An arginine on one helix of the target, the bacterial S23 ribosomal protein, lay at the heart of the site, with much of the starting nanobody's CDR3 gathered around it. Every structure and every shift in binding described here came from computation, not measurement.

Target sequence: MVENKFNFEDLRVYQLVLELVDRIYELTKNWPREEVFGLTNQLRRAIVSILLNIAEGSSRTKKDFKHFLDLARGSLYECIACLQVALNQKYLSREEYQELYSRLQTVSKMISALKRSIK

Starting nanobody: QVQLVETGGGLVQPGGSLRLSCTASGFTLSYHIMNWVRQAPGKGLEWLSGILPSSGRASYADSVKGRFTISRDNAKNTLYLQMNSLQPDDTAVYFCARPSPESLRIDDYIFDYWGQGTQVTVSS

Folding the sequences together gives this model.
């Protein structure tokens, strides 16, 4: 059996965001039904957008990749804002919020490191 | 203050098994990618295995795939490496390590925190 992975699959940041997608989908499963097309939808789209921007950017020129990494950071900031709203509405515990905040901070540092690595 | 402490090394005959442990303090182990690496006498670092935060999805170097198993106990904040079918070439100091944000690939060798290491010796 012969198998090649796409180049973005070996990026540590891609794998960490993929794990965060699963975690956010798990946590938001039990959010109020009125949020299905509101905050739940917004947060799920934002975390997936980080992943998609990294993947798409990796297929492009070096200049374009840097731009897509900037877009990924924008989506990361959107996730933080959504999580703060969720915390204030008591959809998240403070412990759950602190977990996601810490993991997103790590992703933000890794986006910066990846961007710096592109020459 | 972050600390990692490895235990479980020792002398074992070829074909034998060992289980290494790495206990973390100062951070939540399950929020990070965690790795096992080794350094054989006179050699550089070799990445062996990594485990992802939430899923516990593991990856392995070809040299150890099928023989080594990485795992994690979140309640004990402890990482494990089960090593089976050990051979003389597996003789090394084994470290658990947390990758730096500068470590761009999943099998990269840039780490911001290390344990003290535990010696594994495979000999007749």
């Amino acid at each position: 059996m012969v198998e090649n992975k796409f180049n973005f699959e070996d990026l540590r940041v891609y794998q960490l965001v993929l794990e965060l997608v699963d975690r956010i989908y798990e946590l938001t499963k039990n959010w109020p039904r009125e949020e299905v097309f509101g905050l739940t939808n917004q947060l799920r789209r934002a975390i997936v957008s980080i992943l998609l921007n990294i993947a798409e950017g990796s297929s492009r020129t070096k200049k374009d990749f840097k731009h897509f990494l900037d877009l990924a950071r924008g989506s990361l900031y959107e996730c933080i804002a959504c999580l703060q709203v969720a915390l204030n509405q008591k959809y998240l515990s403070r412990e759950e919020y602190q977990e996601l905040y810490s993991r997103l901070q790590t992703v933000s540092k890794m986006i910066s490191a990846l961007k710096r690595s592109i020459k | 203050q972050v600390q990692l402490v490895e235990t479980g090394g020792g002398l074992v005959q070829p074909g034998g098994s060992l289980r290494l442990s790495c206990t973390a303090s100062g951070f939540t182990l399950s929020y990070h990618i965690m790795n096992w690496v080794r350094q054989a006498p006179g050699k550089g670092l070799e990445w062996l295995s990594g485990i992802l935060p939430s899923s516990g999805r593991a990856s392995y170097a070809d040299s150890v795939k099928g023989r080594f198993t990485i795992s994690r106990d979140n309640a004990k904040n402890t990482l494990y490496l089960q090593m089976n079918s050990l051979q003389p070439d597996d003789t090394a100091v084994y470290f658990c390590a947390r990758p730096s944000p500068e470590s761009l690939r999943i099998d990269d060798y840039i780490f911001d925190y290390w344990g003290q290491g535990t010696q594994v010796t495979v000999s007749s």

Numbering runs sequentially along each chain, without an antibody scheme. The arginine, target Arg12, met binder Ile33, Pro99 and the stretch from Ser103 to Ile106. In CDR2, Leu52 and Pro53 rested on target Glu19 and Leu16, respectively. Each step made one or more swaps in the template, the best binder up to that point.

Step 1 tried D108S in CDR3, where the aspartate only grazed target Arg12. The predicted effect on binding was neutral, and the template stayed. Ser108 made a backbone hydrogen bond to Arg12, and binder Arg105 gained a salt bridge with target Asp10, but these contacts brought no evident net benefit.

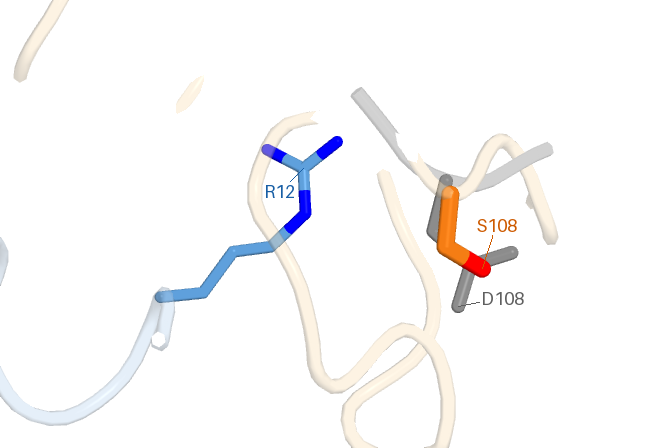
D108S beside target Arg12, with the old side chain gray, the new one orange and the target blue. Throughout, dashed lines are the polar contacts of just the one model drawn; the text follows the consensus of the predictions, so the two can differ.

Step 2 tried Y31N/R105V. Tyr31 in CDR1 had lain against target Glu99 and Arg103, and Arg105 in CDR3 had made a backbone hydrogen bond to target Arg12. Basically, the pair pushed predicted binding downward. The variant could not be placed reliably. Losing the tyrosine's broad ring may have mattered, but neither swap was tested alone.

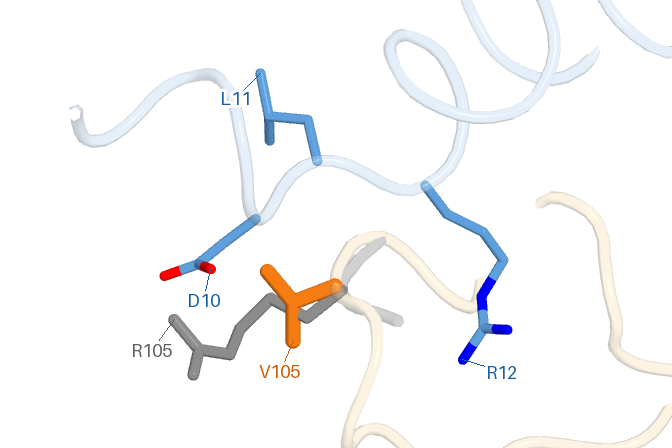
R105V with target Asp10, Leu11 and Arg12.

Step 3 tried R57S/I106Y. Arg57 in CDR2 had no lasting contact, while Ile106 in CDR3 paired backbones with target Asp10, made a backbone hydrogen bond to Arg12 and leaned on both. When assessed, the binder was predicted to perform like the template, which was retained. Ser57 remained unengaged, and Tyr106 kept only the bond to Arg12. The contacts did not explain why the losses were tolerated.

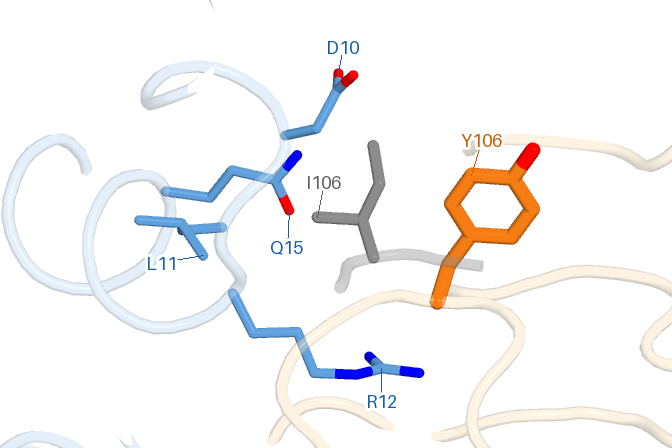
I106Y among target Asp10, Leu11, Arg12 and Gln15.

Step 4 tried S103E/R105W in CDR3. Ser103 had hydrogen-bonded to target Arg12 through side chain and backbone, and Arg105 through backbone alone. Against the template, the variant was predicted to bind tighter, and it became the new template. Glu103 formed a salt bridge with Arg12, while Trp105 lay across target Asp10 and Leu11. Charge pairing and burial of the indole ring could both have helped, so the credit stayed with the pair.

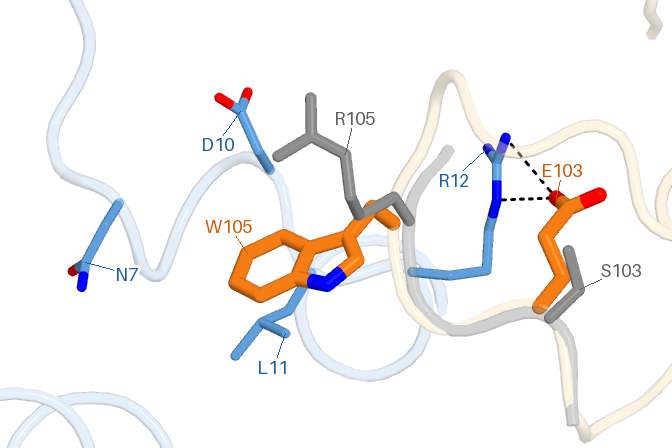
S103E/R105W with target Asn7, Asp10, Leu11 and Arg12.

Step 5 tried D108S on this template, where Asp108 had no steady partner on the target. The swap was predicted to make a far looser binder and was dropped. Ser108 again made a backbone hydrogen bond to target Arg12, and binder Pro99 and Glu103 gained packing against that arginine, so the contacts left the loss unexplained. A swap that was neutral in one background proved costly in another.

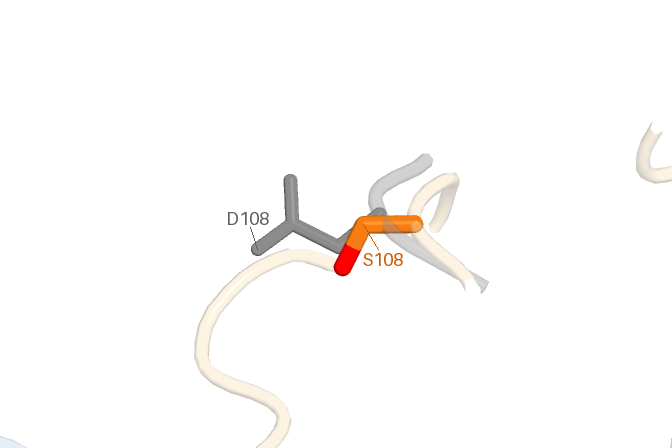
D108S, with no target residue near enough to be drawn.

Step 6 tried E102L in CDR3, where the glutamate had formed a salt bridge with target Arg116. The computed effect on binding was negative. Leu102 merely brushed target Ala113 and Arg116, which suggested that a useful charge pair had been traded for very little hydrophobic contact.

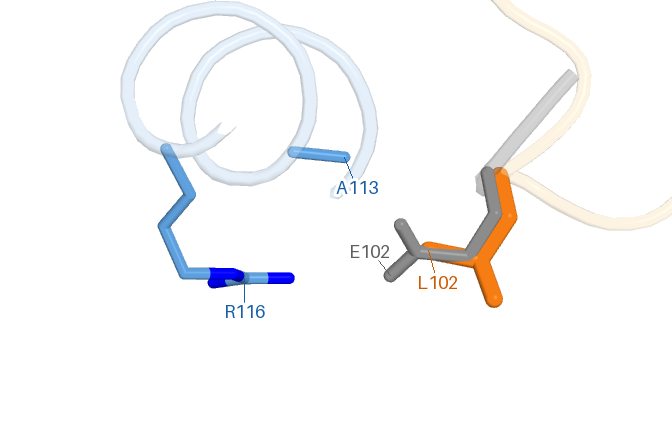
E102L beside target Ala113 and Arg116.

Step 7 tried S54K in CDR2, where the serine had sat against target Glu19 and hydrogen-bonded to target Arg103. The swap pushed predicted binding sharply downward. Lys54 touched target Arg23 and Glu99, bringing its positive charge close to that of Arg23, and binder Tyr31 lost its packing against target Arg103. Repulsion, extra length and the missing hydroxyl were all plausible causes.

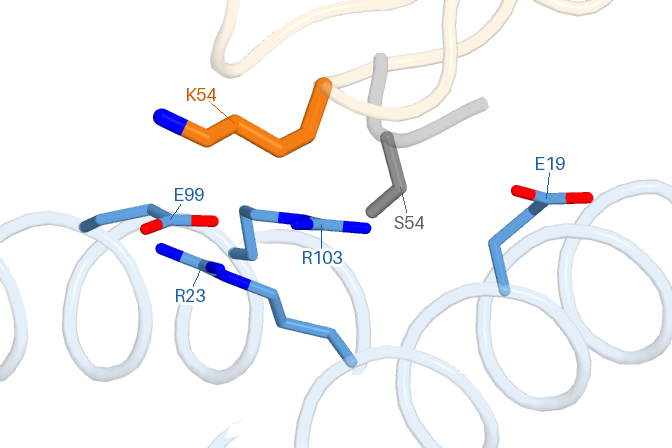
S54K among target Glu19, Arg23, Glu99 and Arg103.

Step 8 tried P53I/P101W. Pro53 in CDR2 had rested on target Leu16, and Pro101 in CDR3 on target Lys109. On assessment, the binder was predicted to underperform the template by a wide margin. No dependable pose emerged. Proline restricts the backbone, so either swap might have disturbed a loop's shape as well as adding bulk.

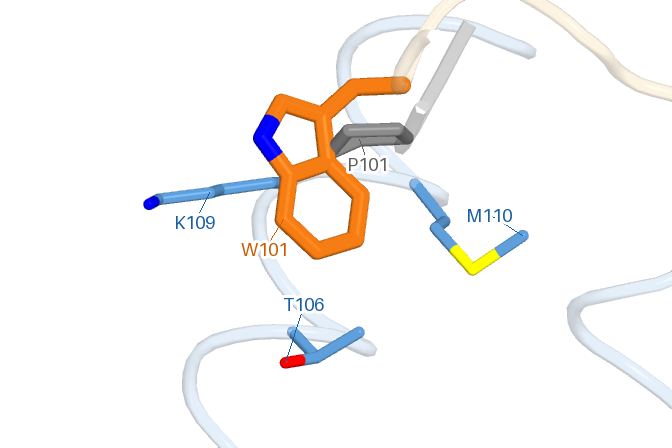
P101W with target Thr106, Lys109 and Met110.

Step 9 tried S54V/D108S, replacing the serine that touched target Glu19 and Arg103 and an aspartate with no regular contact. Set beside the template, the variant was predicted to bind far more weakly. Its placement was uncertain. Valine could not have supplied the serine's side-chain hydrogen bond, but D108S alone had already cost this template heavily, so the valine's share was unknown.

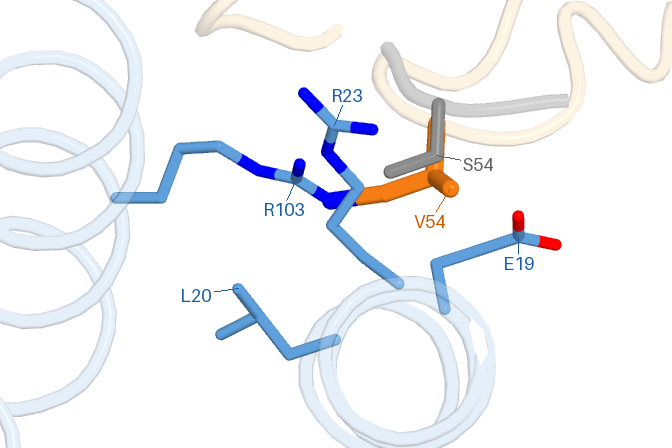
S54V with target Glu19, Leu20, Arg23 and Arg103.

Step 10 tried P53Y, at the CDR2 proline lying against target Leu16. Relative to the template, the modelled result was a much looser binder, with no trustworthy view of its contacts. This time the swap at position 53 stood alone. Consistent with step 8, the turn probably depended on proline's compact, rigid ring.

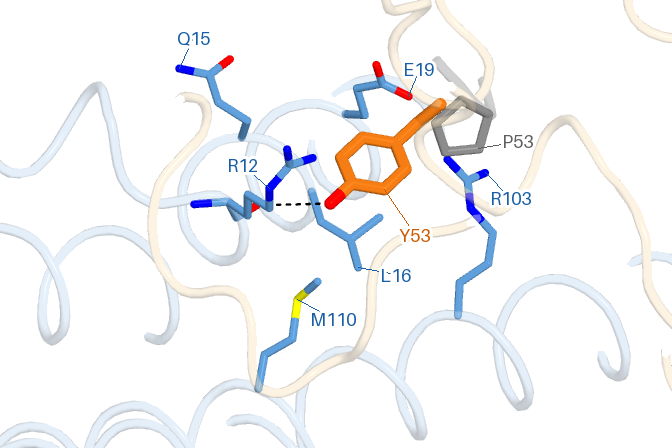
P53Y among target Arg12, Gln15, Leu16, Glu19, Arg103 and Met110.

Step 11 tried S55K/L104S. Ser55 in CDR2 had held target Glu19 through backbone and side-chain hydrogen bonds. Leu104 in CDR3 had paired backbones with target Arg12 and nestled against Ala113 and Leu114. The predicted effect on binding was strongly negative, and the pose was unresolved. Losing either the hydroxyl or the nonpolar packing could have been responsible, whatever attraction lysine offered to Glu19.

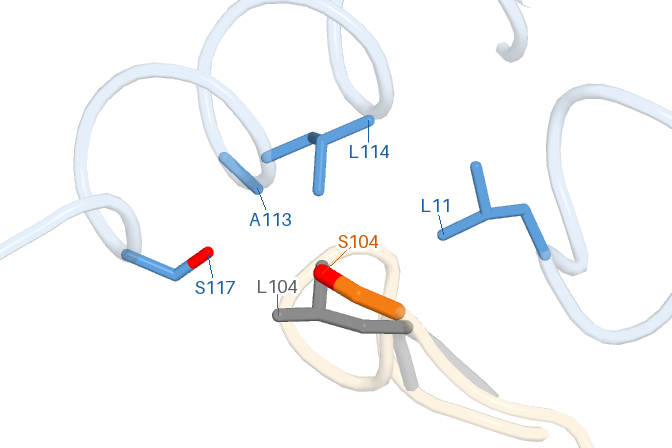
L104S with target Leu11, Ala113, Leu114 and Ser117.

Step 12 tried S54Y, at the serine between target Glu19 and Arg103. In short, the swap drove computed binding steeply downward. No convincing arrangement of the complex was found. Tyrosine carries a hydroxyl too, but on a long, bulky side chain. Together with the lysine and valine variants, this suggested that the position suited a small polar residue.

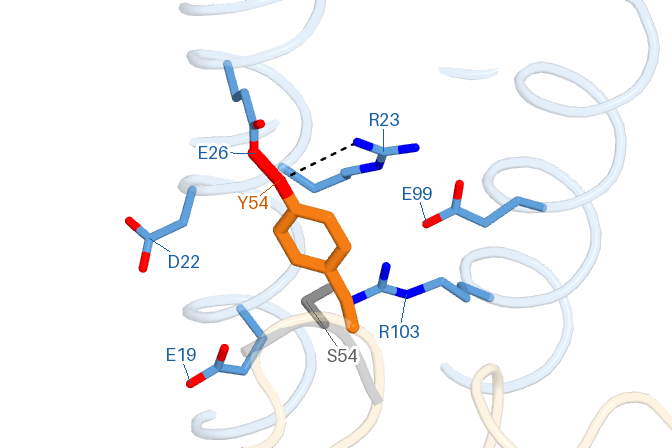
S54Y among target Glu19, Asp22, Arg23, Glu26, Glu99 and Arg103.

Step 13 tried P99I at the start of CDR3, where the template's proline made no persistent target contact. Once assessed, the binder was predicted to outperform the template, and the swap was carried forward. Ile99 only skimmed target Arg12, while binder Ile106 gained packing against target Gln15. With so little direct contact, the benefit may have come from letting the loop settle differently.

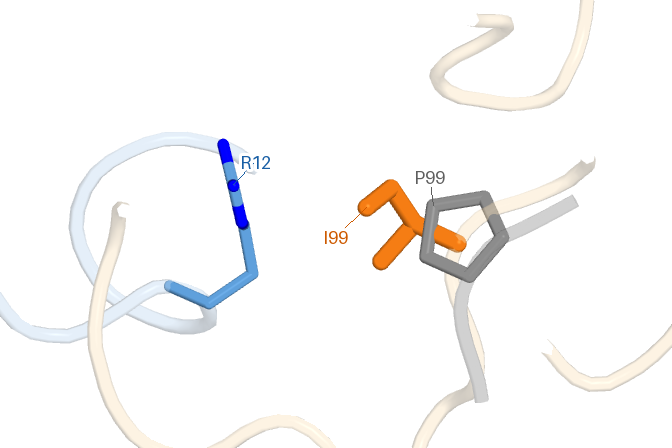
P99I beside target Arg12.

Step 14 tried L104D, where the leucine had lain on target Ala113 and Leu114 and bonded to the backbone of Arg12. Versus the new template, the variant was expected to bind far more weakly. It could not be positioned with confidence. Burying a carboxylate on a nonpolar patch is costly, and a need for hydrophobic packing here would also fit the serine variant of step 11.

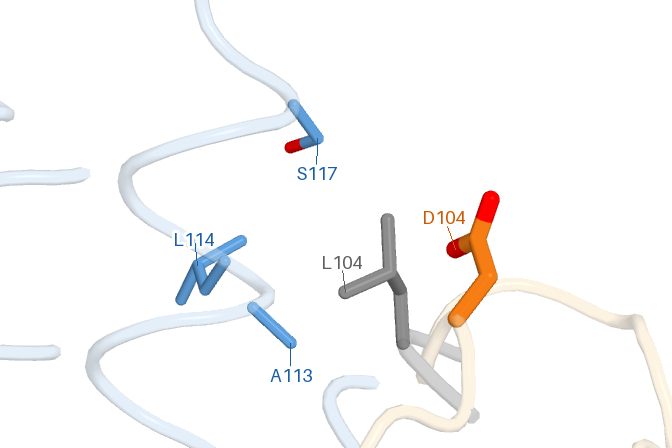
L104D laid onto the earlier design's pose, with target Ala113, Leu114 and Ser117.

Step 15 tried W105T, where the CDR3 tryptophan had covered target Asp10 and Leu11. By prediction, the swap made the nanobody a far looser binder. Its new contacts could not be established, but threonine was probably too small to replace the indole surface. This supported a role for Trp105 in this template, without settling how much Glu103 had contributed.

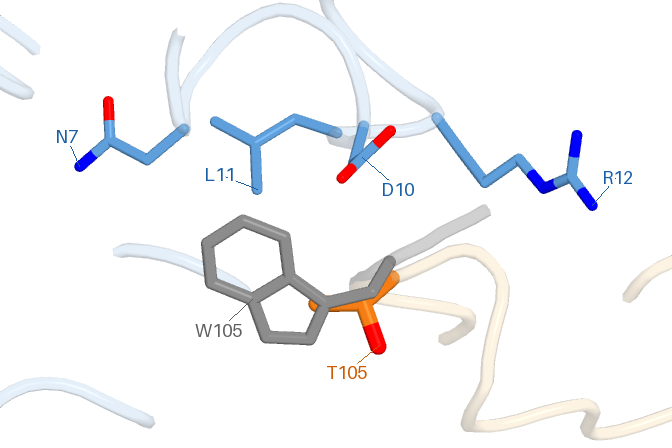
W105T with target Asn7, Asp10, Leu11 and Arg12.

Step 16 tried S55F/D107Y. Ser55 in CDR2 had hydrogen-bonded to target Glu19, and Asp107 in CDR3 had only just reached target Arg12. The modelled effect on binding was heavily negative, and no reliable pose was obtained. Loss of the serine hydroxyl would fit both this result and step 11, although each time another swap came with it.

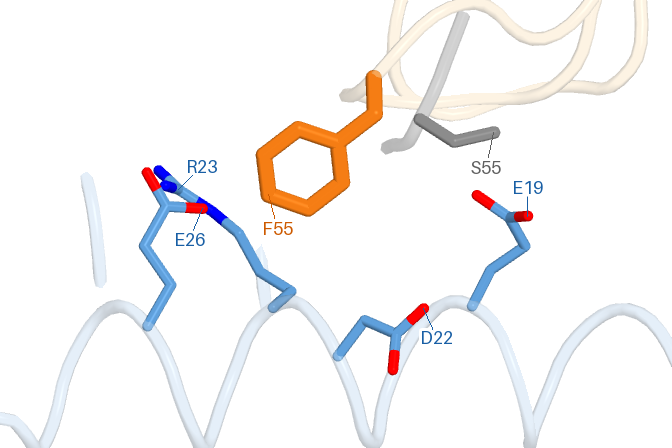
S55F laid onto the earlier design's pose, with target Glu19, Asp22, Arg23 and Glu26.

The best design overall was the template from step 13, carrying P99I/S103E/R105W. It was predicted to bind far better than the starting nanobody, and its interface was modelled with confidence.

Final nanobody: QVQLVETGGGLVQPGGSLRLSCTASGFTLSYHIMNWVRQAPGKGLEWLSGILPSSGRASYADSVKGRFTISRDNAKNTLYLQMNSLQPDDTAVYFCARISPEELWIDDYIFDYWGQGTQVTVSS

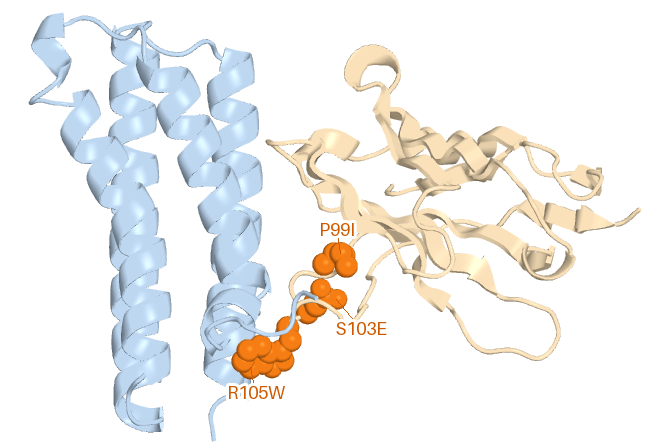
The whole final complex, with the target pale blue, the binder pale orange and the side chains of P99I/S103E/R105W as orange spheres.

Taken together, the predictions favored a CDR3 that wrapped target Arg12 and its neighbors. Binder Leu104 and Ile106 paired backbones with target Arg12 and Asp10, respectively. Position 104 called for a hydrophobic side chain against target Ala113 and Leu114, and position 105 did best with a broad aromatic one over target Asp10 and Leu11. Glutamates at binder positions 102 and 103 met target Arg116 and Arg12, though only the first was tested alone. Isoleucine was preferred to proline at 99, and tyrosine was tolerated at 106 alongside R57S.

Across the rest of the site, the predictions favored keeping a compact CDR2, with Pro53 on target Leu16, Ser54 reaching target Glu19 and Arg103, and Ser55 bonded to Glu19. Binder Tyr31 supplied a ring against target Glu99, Ser102 and Arg103, and binder Pro101 rested on target Lys109, but the case for keeping these two and Ser55 rested on paired swaps. The predictions argued against bulky or positive side chains at that CDR2 turn, polar ones at 104, a small one at 105, and removing the acid at 102 or, once Glu103 and Trp105 were in place, at 108.